The target is a DUF6406 domain-containing protein from Streptomyces.

Target sequence: MAGGVSVSYWLGEKTHQESLYDDWVNSMAAEVLLRNGVPAKRDGVRFIVRSVHLPEGLPVSVDLVVVTDQERDHLLGIGDTFPVREETWVLDRVENLPTLDWRVVLRKVE

Starting minibinder sequence: QEYYEVALGDGTTLNISPALARKYPRFFAEAEFDDEEELLRTMRAMGDEKALRELREAIREYRARAAAQ

Structure prediction before any mutation:
């Protein structure tokens, strides 16, 4: 693969392939995608992944901040639920671990 | 001085250092921020105190530029 220095997108522009995938995930009305270092906003709610932990011998955990009219911190394993206003959401999956280009996908439980 | 311009939804434009831009290459280009408060709250939640201080300084510089008009 070509090195990152040759890519003019390193100041934050998405690649075409990333845009297609991100659009596909976000077009599912019940899912929100968060790439490493990229908070998401949906319907006035800000989702922030502070960190993704993969401790030796333990399942992955995600330190998530949910911002509505107040901030709430959650430490989640895959399948754990958390409230967003009157809704229940779940940590659906974490993709592309253990690379730094990981993605967290949250899903509204319907 | 080399700076990267970041625009917020309310028309605020901030100049950030290349070092900050390289540390968070997707944050500034991909995340959408309505205003300064949202930007600062998000960076605080990310947990990087040095970056937060730099953003506060950039906001002060923007306000100084706006006041000079």
């Amino acid at each position: 693969m070509a090195g990152g220095v040759s890519v003019s997108y390193w100041l934050g522009e998405k690649t075409h392939q990333e845009s297609l995938y991100d659009d596909w995930v976000n077009s599912m009305a019940a899912e929100v995608l968060l790439r490493n270092g990229v908070p998401a906003k949906r319907d006035g709610v800000r989702f922030i992944v502070r960190s993704v932990h993969l401790p030796e011998g333990l399942p992955v955990s995600v330190d998530l901040v949910v911002v509505t009219d107040q901030e709430r911190d959650h430490l989640l394993g895959i399948g754990d639920t958390f409230p967003v206003r009157e809704e229940t959401w779940v940590l659906d999956r974490v993709e592309n671990l253990p690379t730094l280009d990981w993605r967290v996908v949250l899903r509204k439980v319907e | 001085q080399e700076y990267y311009e970041v625009a917020l939804g309310d028309g605020t434009t901030l100049n950030i250092s290349p070092a900050l831009a390289r540390k968070y290459p997707r944050f500034f280009a991909e995340a959408e921020f309505d205003d300064e408060e949202e930007l600062l709250r998000t960076m605080r939640a990310m947990g990087d105190e040095k970056a937060l201080r730099e953003l506060r300084e950039a906001i002060r510089e923007y306000r100084a530029r706006a006041a000079a008009q």

All structures and binding outcomes described here were predicted by computation, and none was measured.

## Variant 1: G47Q

Given G47Q, the model expected binding to be essentially unaltered. The binder's G47, in the loop after helix 3, had made no lasting contact, whereas glutamine reached over to lie against target R50. That added contact brought no clear benefit, and the starting design remained the parent sequence.

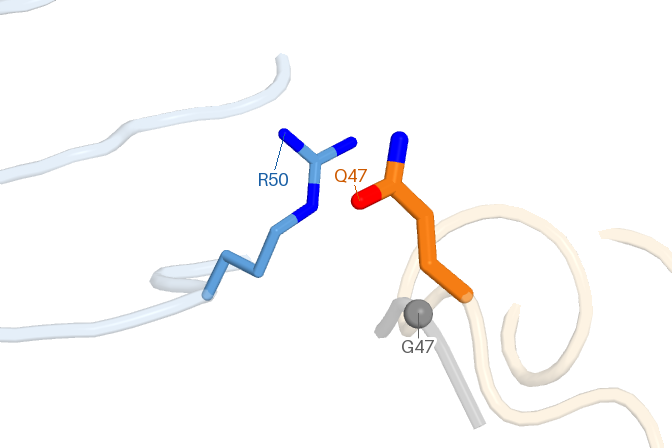
G47Q beside target R50, with the old side chain in gray, the new one in orange and target residues in blue. The close-ups each come from a single predicted structure, whose polar contacts are dashed; the description keeps to bonds found in a majority of the models.

## Variant 2: E38V/R41K

Binding was evaluated for E38V/R41K, which hurt it in the prediction. In the parent's helix 3, E38 formed salt bridges with target K41 and R46, while R41 rested against target V67 and E71. The variant could not be placed reliably on the target. Lysine keeps arginine's charge but valine cannot form salt bridges, so I suspected position 38, although this pair did not separate the two mutations.

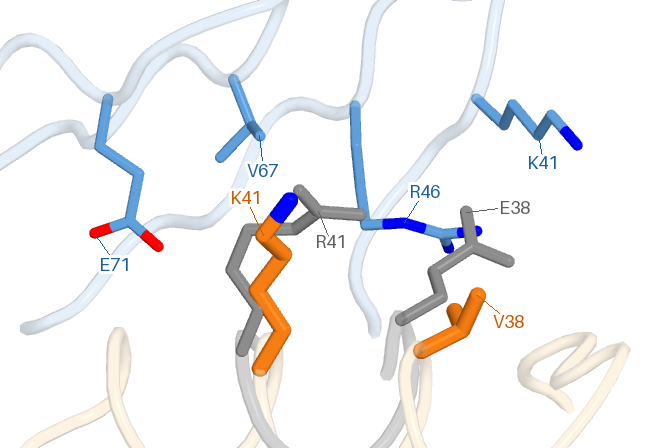
E38V/R41K with target K41, R46, V67 and E71.

## Variant 3: E30L/R41D

The E30L/R41D variant was predicted to bind about as well as the parent sequence, which was retained. In helix 2, E30 had touched target K14 and V38 while sitting near the like charges of target E18 and D22; leucine kept only the V38 contact. In helix 3, aspartate gave up R41's contacts and just grazed target R46. The binder shifted, its F27 gaining a backbone hydrogen bond with target G37 and its R26 losing a salt bridge to target E18. Gains and losses may have cancelled.

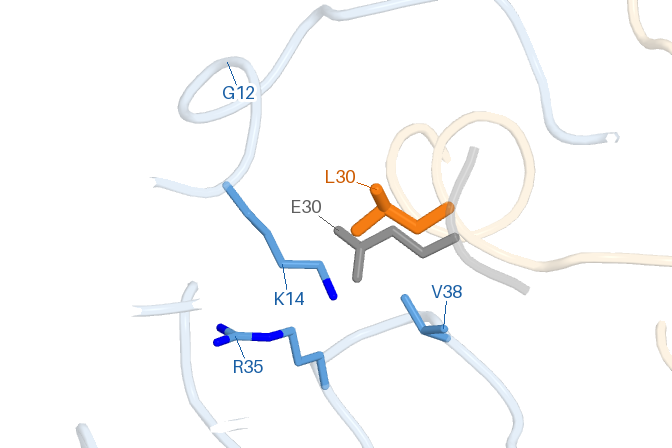
E30L with target G12, K14, R35 and V38.

## Variant 4: E32A/F33W

With E32A/F33W, the model expected diminished binding. Both positions lie in the loop between helices 2 and 3, where E32 made a backbone hydrogen bond to target R46 and F33 leaned on the same arginine. No trustworthy complex emerged for the variant. Alanine can still offer a backbone bond, so the bulkier tryptophan was a plausible cause, though unproven.

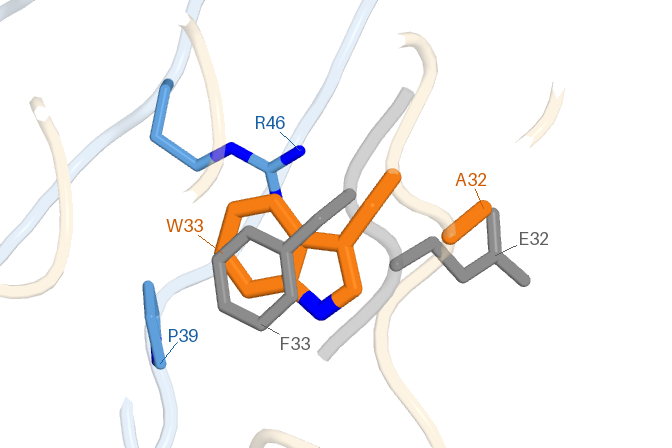
E32A/F33W with target P39 and R46.

## Variant 5: E32D/T42Q

Testing E32D/T42Q showed that the pair hurt predicted binding. In the parent, loop residue E32 bonded through the backbone to target R46, and T42 in helix 3 nestled against target P39 and I48. The variant's placement was too uncertain to read contacts from. A long, polar glutamine may fit poorly on that nonpolar patch, but the shorter acid at 32 could also have contributed.

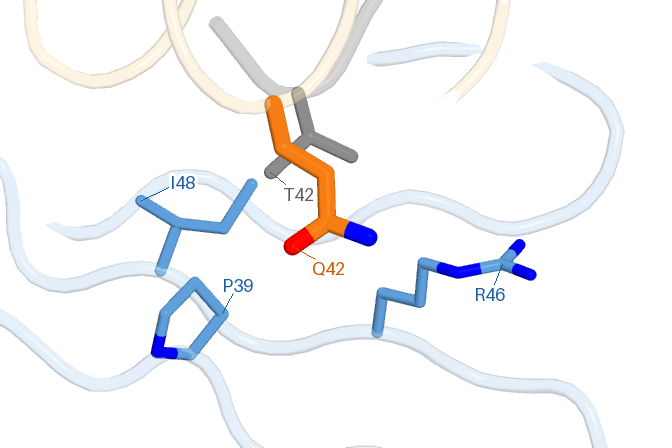
T42Q with target P39, R46 and I48.

## Variant 6: E38M

The E38M variant was a weaker predicted binder than the parent sequence, and it had no well-defined position on the target. Methionine has roughly glutamate's reach and could in principle still lie along target R46, but it cannot pair with the charges of target K41 and R46. This single mutation suggested that the acid in helix 3 mattered.

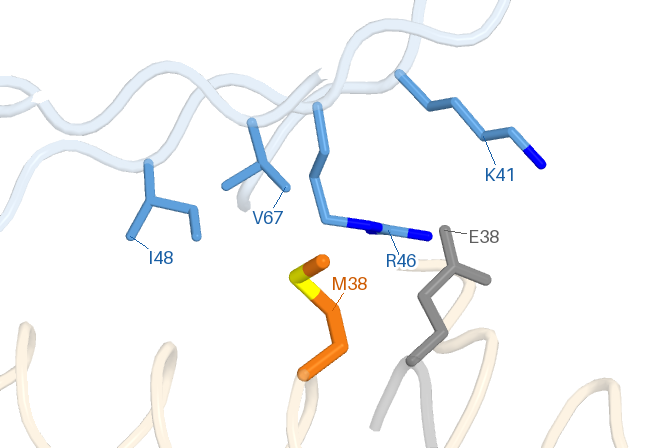
E38M with target K41, R46, I48 and V67.

## Variant 7: R26D/M46R

Given R26D/M46R, binding was expected to fall. R26 in helix 2 had formed salt bridges with target E18 and D101 and touched V38, despite the nearby positive charge of target R35. M46 in helix 3 had covered target G37 and I48. The model found no convincing arrangement for the variant. Either mutation could have been responsible, since one put an acid opposite acids and the other put a charge on a nonpolar surface.

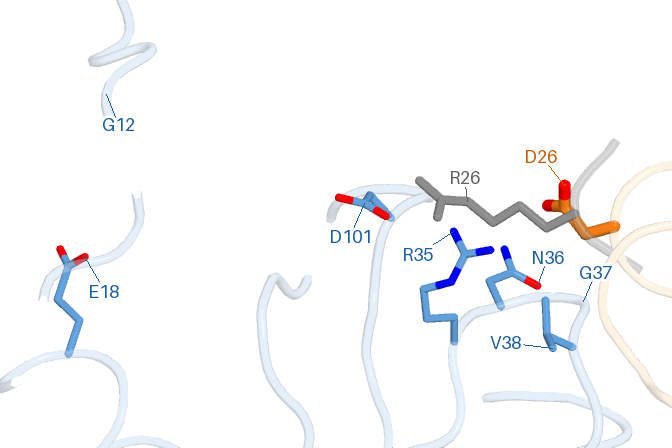
R26D with target residues including E18, R35, V38 and D101.

## Variant 8: G47Q/Y62R

Binding was evaluated for G47Q/Y62R, which helped in the prediction, and this variant became the parent sequence. Where the loop glycine had offered no stable contact, Q47 both lay against target R50 and hydrogen-bonded to it. Binder F27 also gained a backbone hydrogen bond with target G37. Position 62, in helix 4, stayed clear of the target as either residue. Because G47Q alone had been neutral, Y62R presumably contributed indirectly or in combination with it.

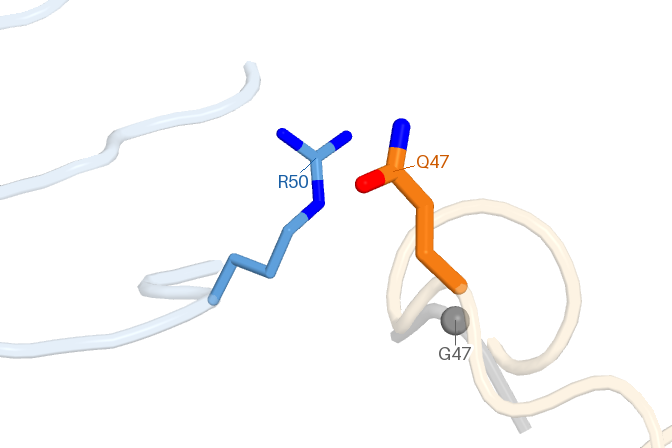
G47Q with target R50.

## Variant 9: Y3V/R41L

The Y3V/R41L variant was predicted to bind more strongly than the parent sequence and replaced it. Y3, in a loop near the binder's N-terminus, had touched target A2, and R41 in helix 3 by now only brushed target V67. Neither replacement held a consistent contact. The binder settled differently, with R26 gaining a hydrogen bond to the backbone of target N36 but losing its salt bridge to E18, and binder E30 leaving target K14. These contacts did not readily explain the gain.

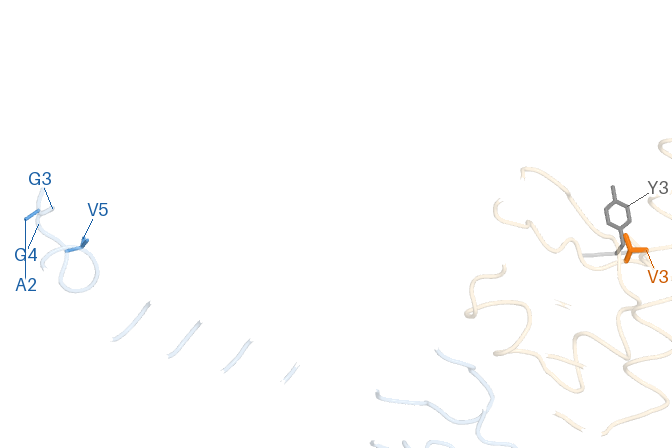
Y3V with target A2, G3, G4 and V5.

## Variant 10: E38Y

For E38Y, the model expected poorer binding. Tyrosine in helix 3 still lay against target R46 but lost both salt bridges, to that residue and to target K41. Binder L41 picked up target R46 and V67, and binder R44 paired with target E71, while T42 came away from target P39 and I48 and E30 from target V38. The ring apparently could not make up for the missing charge, in keeping with the methionine and valine variants.

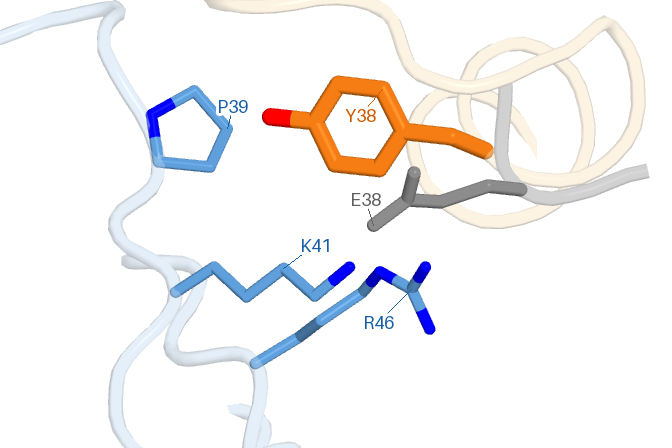
E38Y with target P39, K41 and R46.

## Variant 11: E38D

When evaluated, E38D helped predicted binding greatly, and it was carried into the parent sequence. Aspartate kept both salt bridges from helix 3 and stayed against target K41, though it no longer lay along target R46. Binder R26 gained a contact with target R35. One methylene shorter, aspartate may hold the charge in place with less flexibility or let the helix seat better, although the contacts changed little for so large an effect.

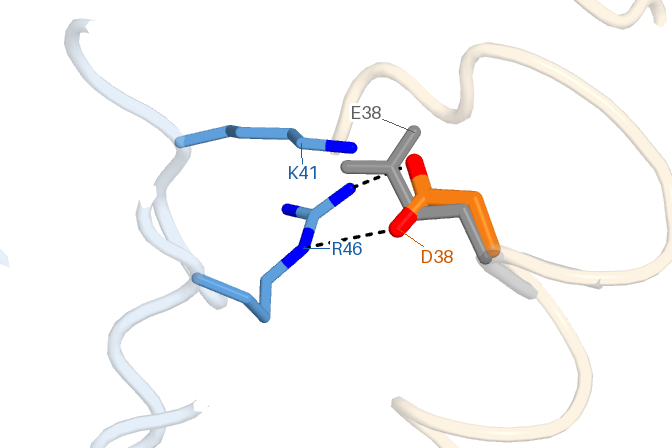
E38D with target K41 and R46, the old binder laid onto the new pose.

## Variant 12: F27L/F33M

The F27L/F33M variant was a far weaker predicted binder than the parent sequence. In helix 2, leucine preserved F27's backbone bond with target G37 and its contact with P39. In the following loop, methionine kept F33's contact with target R46 and added P39. However, the binder moved. Its M46 reached target R50, but R26 left target R35, D38 no longer lay against target K41, and T42 lost a hydrogen bond to target R46. One or both rings probably helped set the geometry for their neighbours.

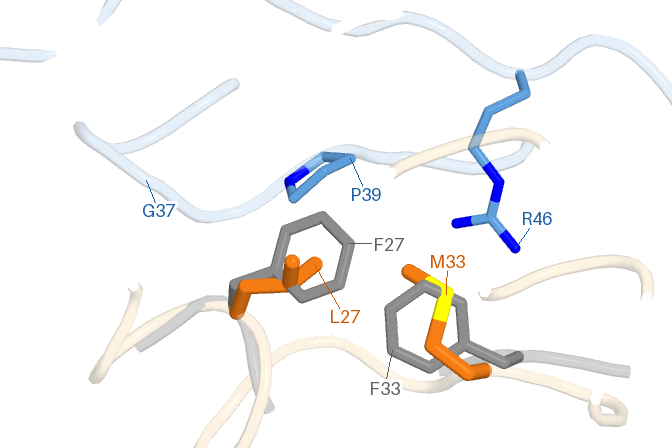
F27L/F33M with target G37, P39 and R46.

## Variant 13: L41A

Given L41A, the model expected little change in binding, and leucine was kept. In this parent, L41 in helix 3 rested on target R46 and V67, whereas alanine engaged neither. Those contacts seemed dispensable, consistent with the earlier tolerance of aspartate here.

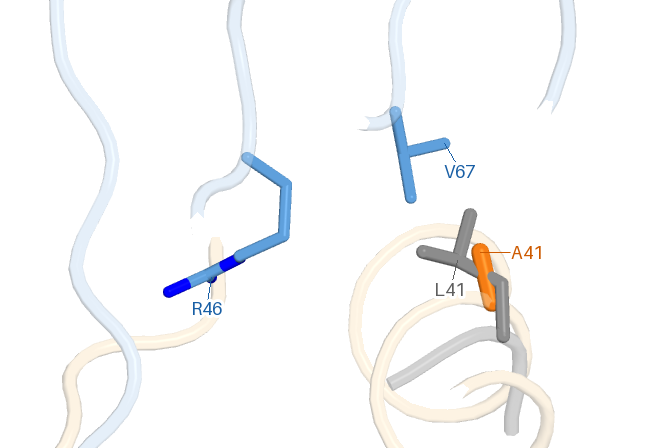
L41A with target R46 and V67.

## Variant 14: V6A/D38E

The combination V6A/D38E hurt predicted binding severely. Position 6, in strand 1, had no persistent target contact as valine or alanine. Glutamate in helix 3 kept both salt bridges but lay against target R46 instead of K41, and binder A45 lost touch with target I48. Since this reversed the E38D mutation, the longer acid was the likely cause, although V6A might also have disturbed the binder's fold.

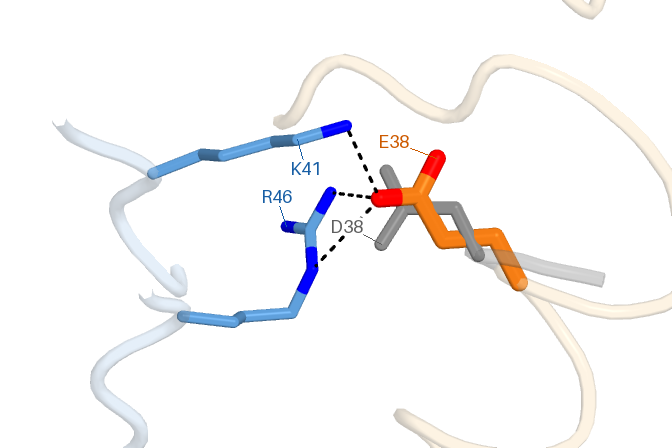
D38E with target K41 and R46.

## Variant 15: E32T/R44H

The E32T/R44H variant was about level with the parent sequence in predicted binding and was not adopted. Threonine kept the loop's backbone hydrogen bond to target R46, an interaction that needs no particular side chain. In helix 3, histidine replaced R44's salt bridge to target E71 with a hydrogen bond, which appeared to be an adequate substitute.

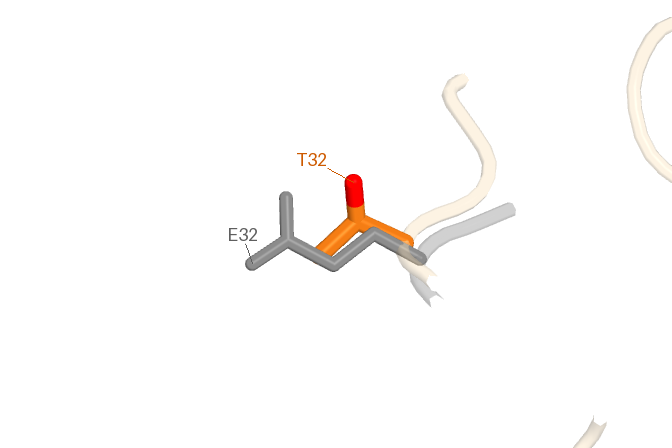
E32T, with no target residue close enough to be drawn.

## Variant 16: E30N

Given E30N, the model expected diminished binding. E30 in helix 2 had touched target G12 and V38. Asparagine hydrogen-bonded to the backbone of target G12 and K14 and lay against K14 and V38, while binder R26 lost its own contact with V38. The new bonds may have drawn the helix into a poorer position, but the contacts did not settle this.

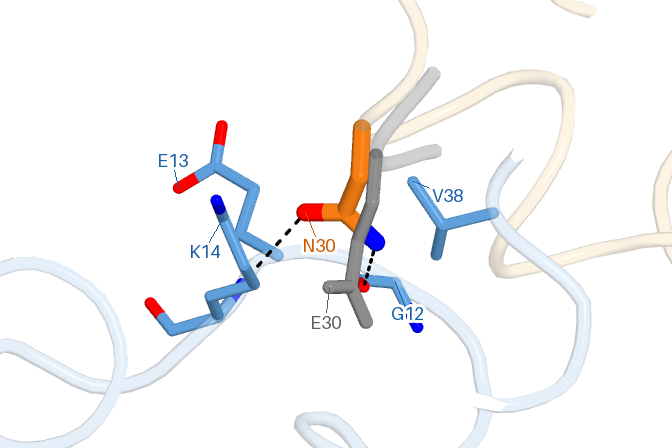
E30N with target G12, E13, K14 and V38.

## The best design

Variant 11 was the best overall, carrying Y3V/E38D/R41L/G47Q/Y62R. It was predicted to bind far better than the starting design, with a confidently modelled interface.

Final sequence: QEVYEVALGDGTTLNISPALARKYPRFFAEAEFDDEEDLLLTMRAMQDEKALRELREAIRERRARAAAQ

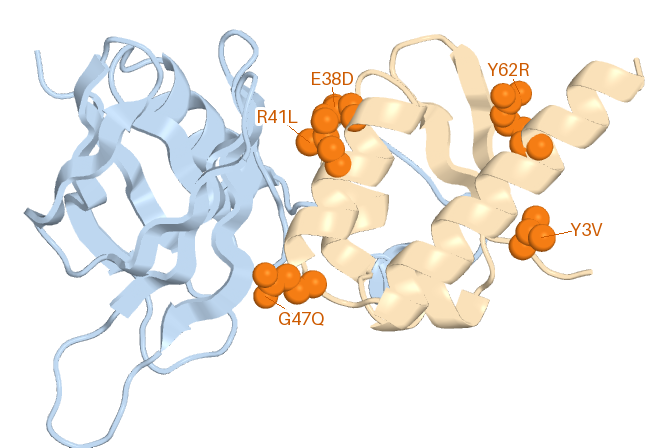
The final complex, with the target in pale blue, the binder in pale orange and side chains that differ from the start as orange spheres.

## What the predictions favored

Above all, the predictions favored a short acid at binder position 38, facing target K41 and R46. Aspartate clearly beat glutamate, and every variant with an uncharged residue there fared worse. Binder D34 supplied a second salt bridge to target K41.

Around that centre, the favored design had F27 against target P39, F33 against target R46, and compact T42 and A45 over target I48, with Q47 reaching target R50 and R26 pairing with target D101. Variants that replaced the phenylalanines, lengthened T42 or introduced R26D/M46R all lost predicted affinity. Each involved two mutations, so these are cautions rather than rules for single positions.

Binder position 41 was permissive, and T32 with H44 was tolerated. At position 30, leucine was accepted alongside R41D, but asparagine is best avoided. Extra contacts alone did not reliably improve predicted binding, and the best-supported priority was to place the right length of acid between the target's K41 and R46.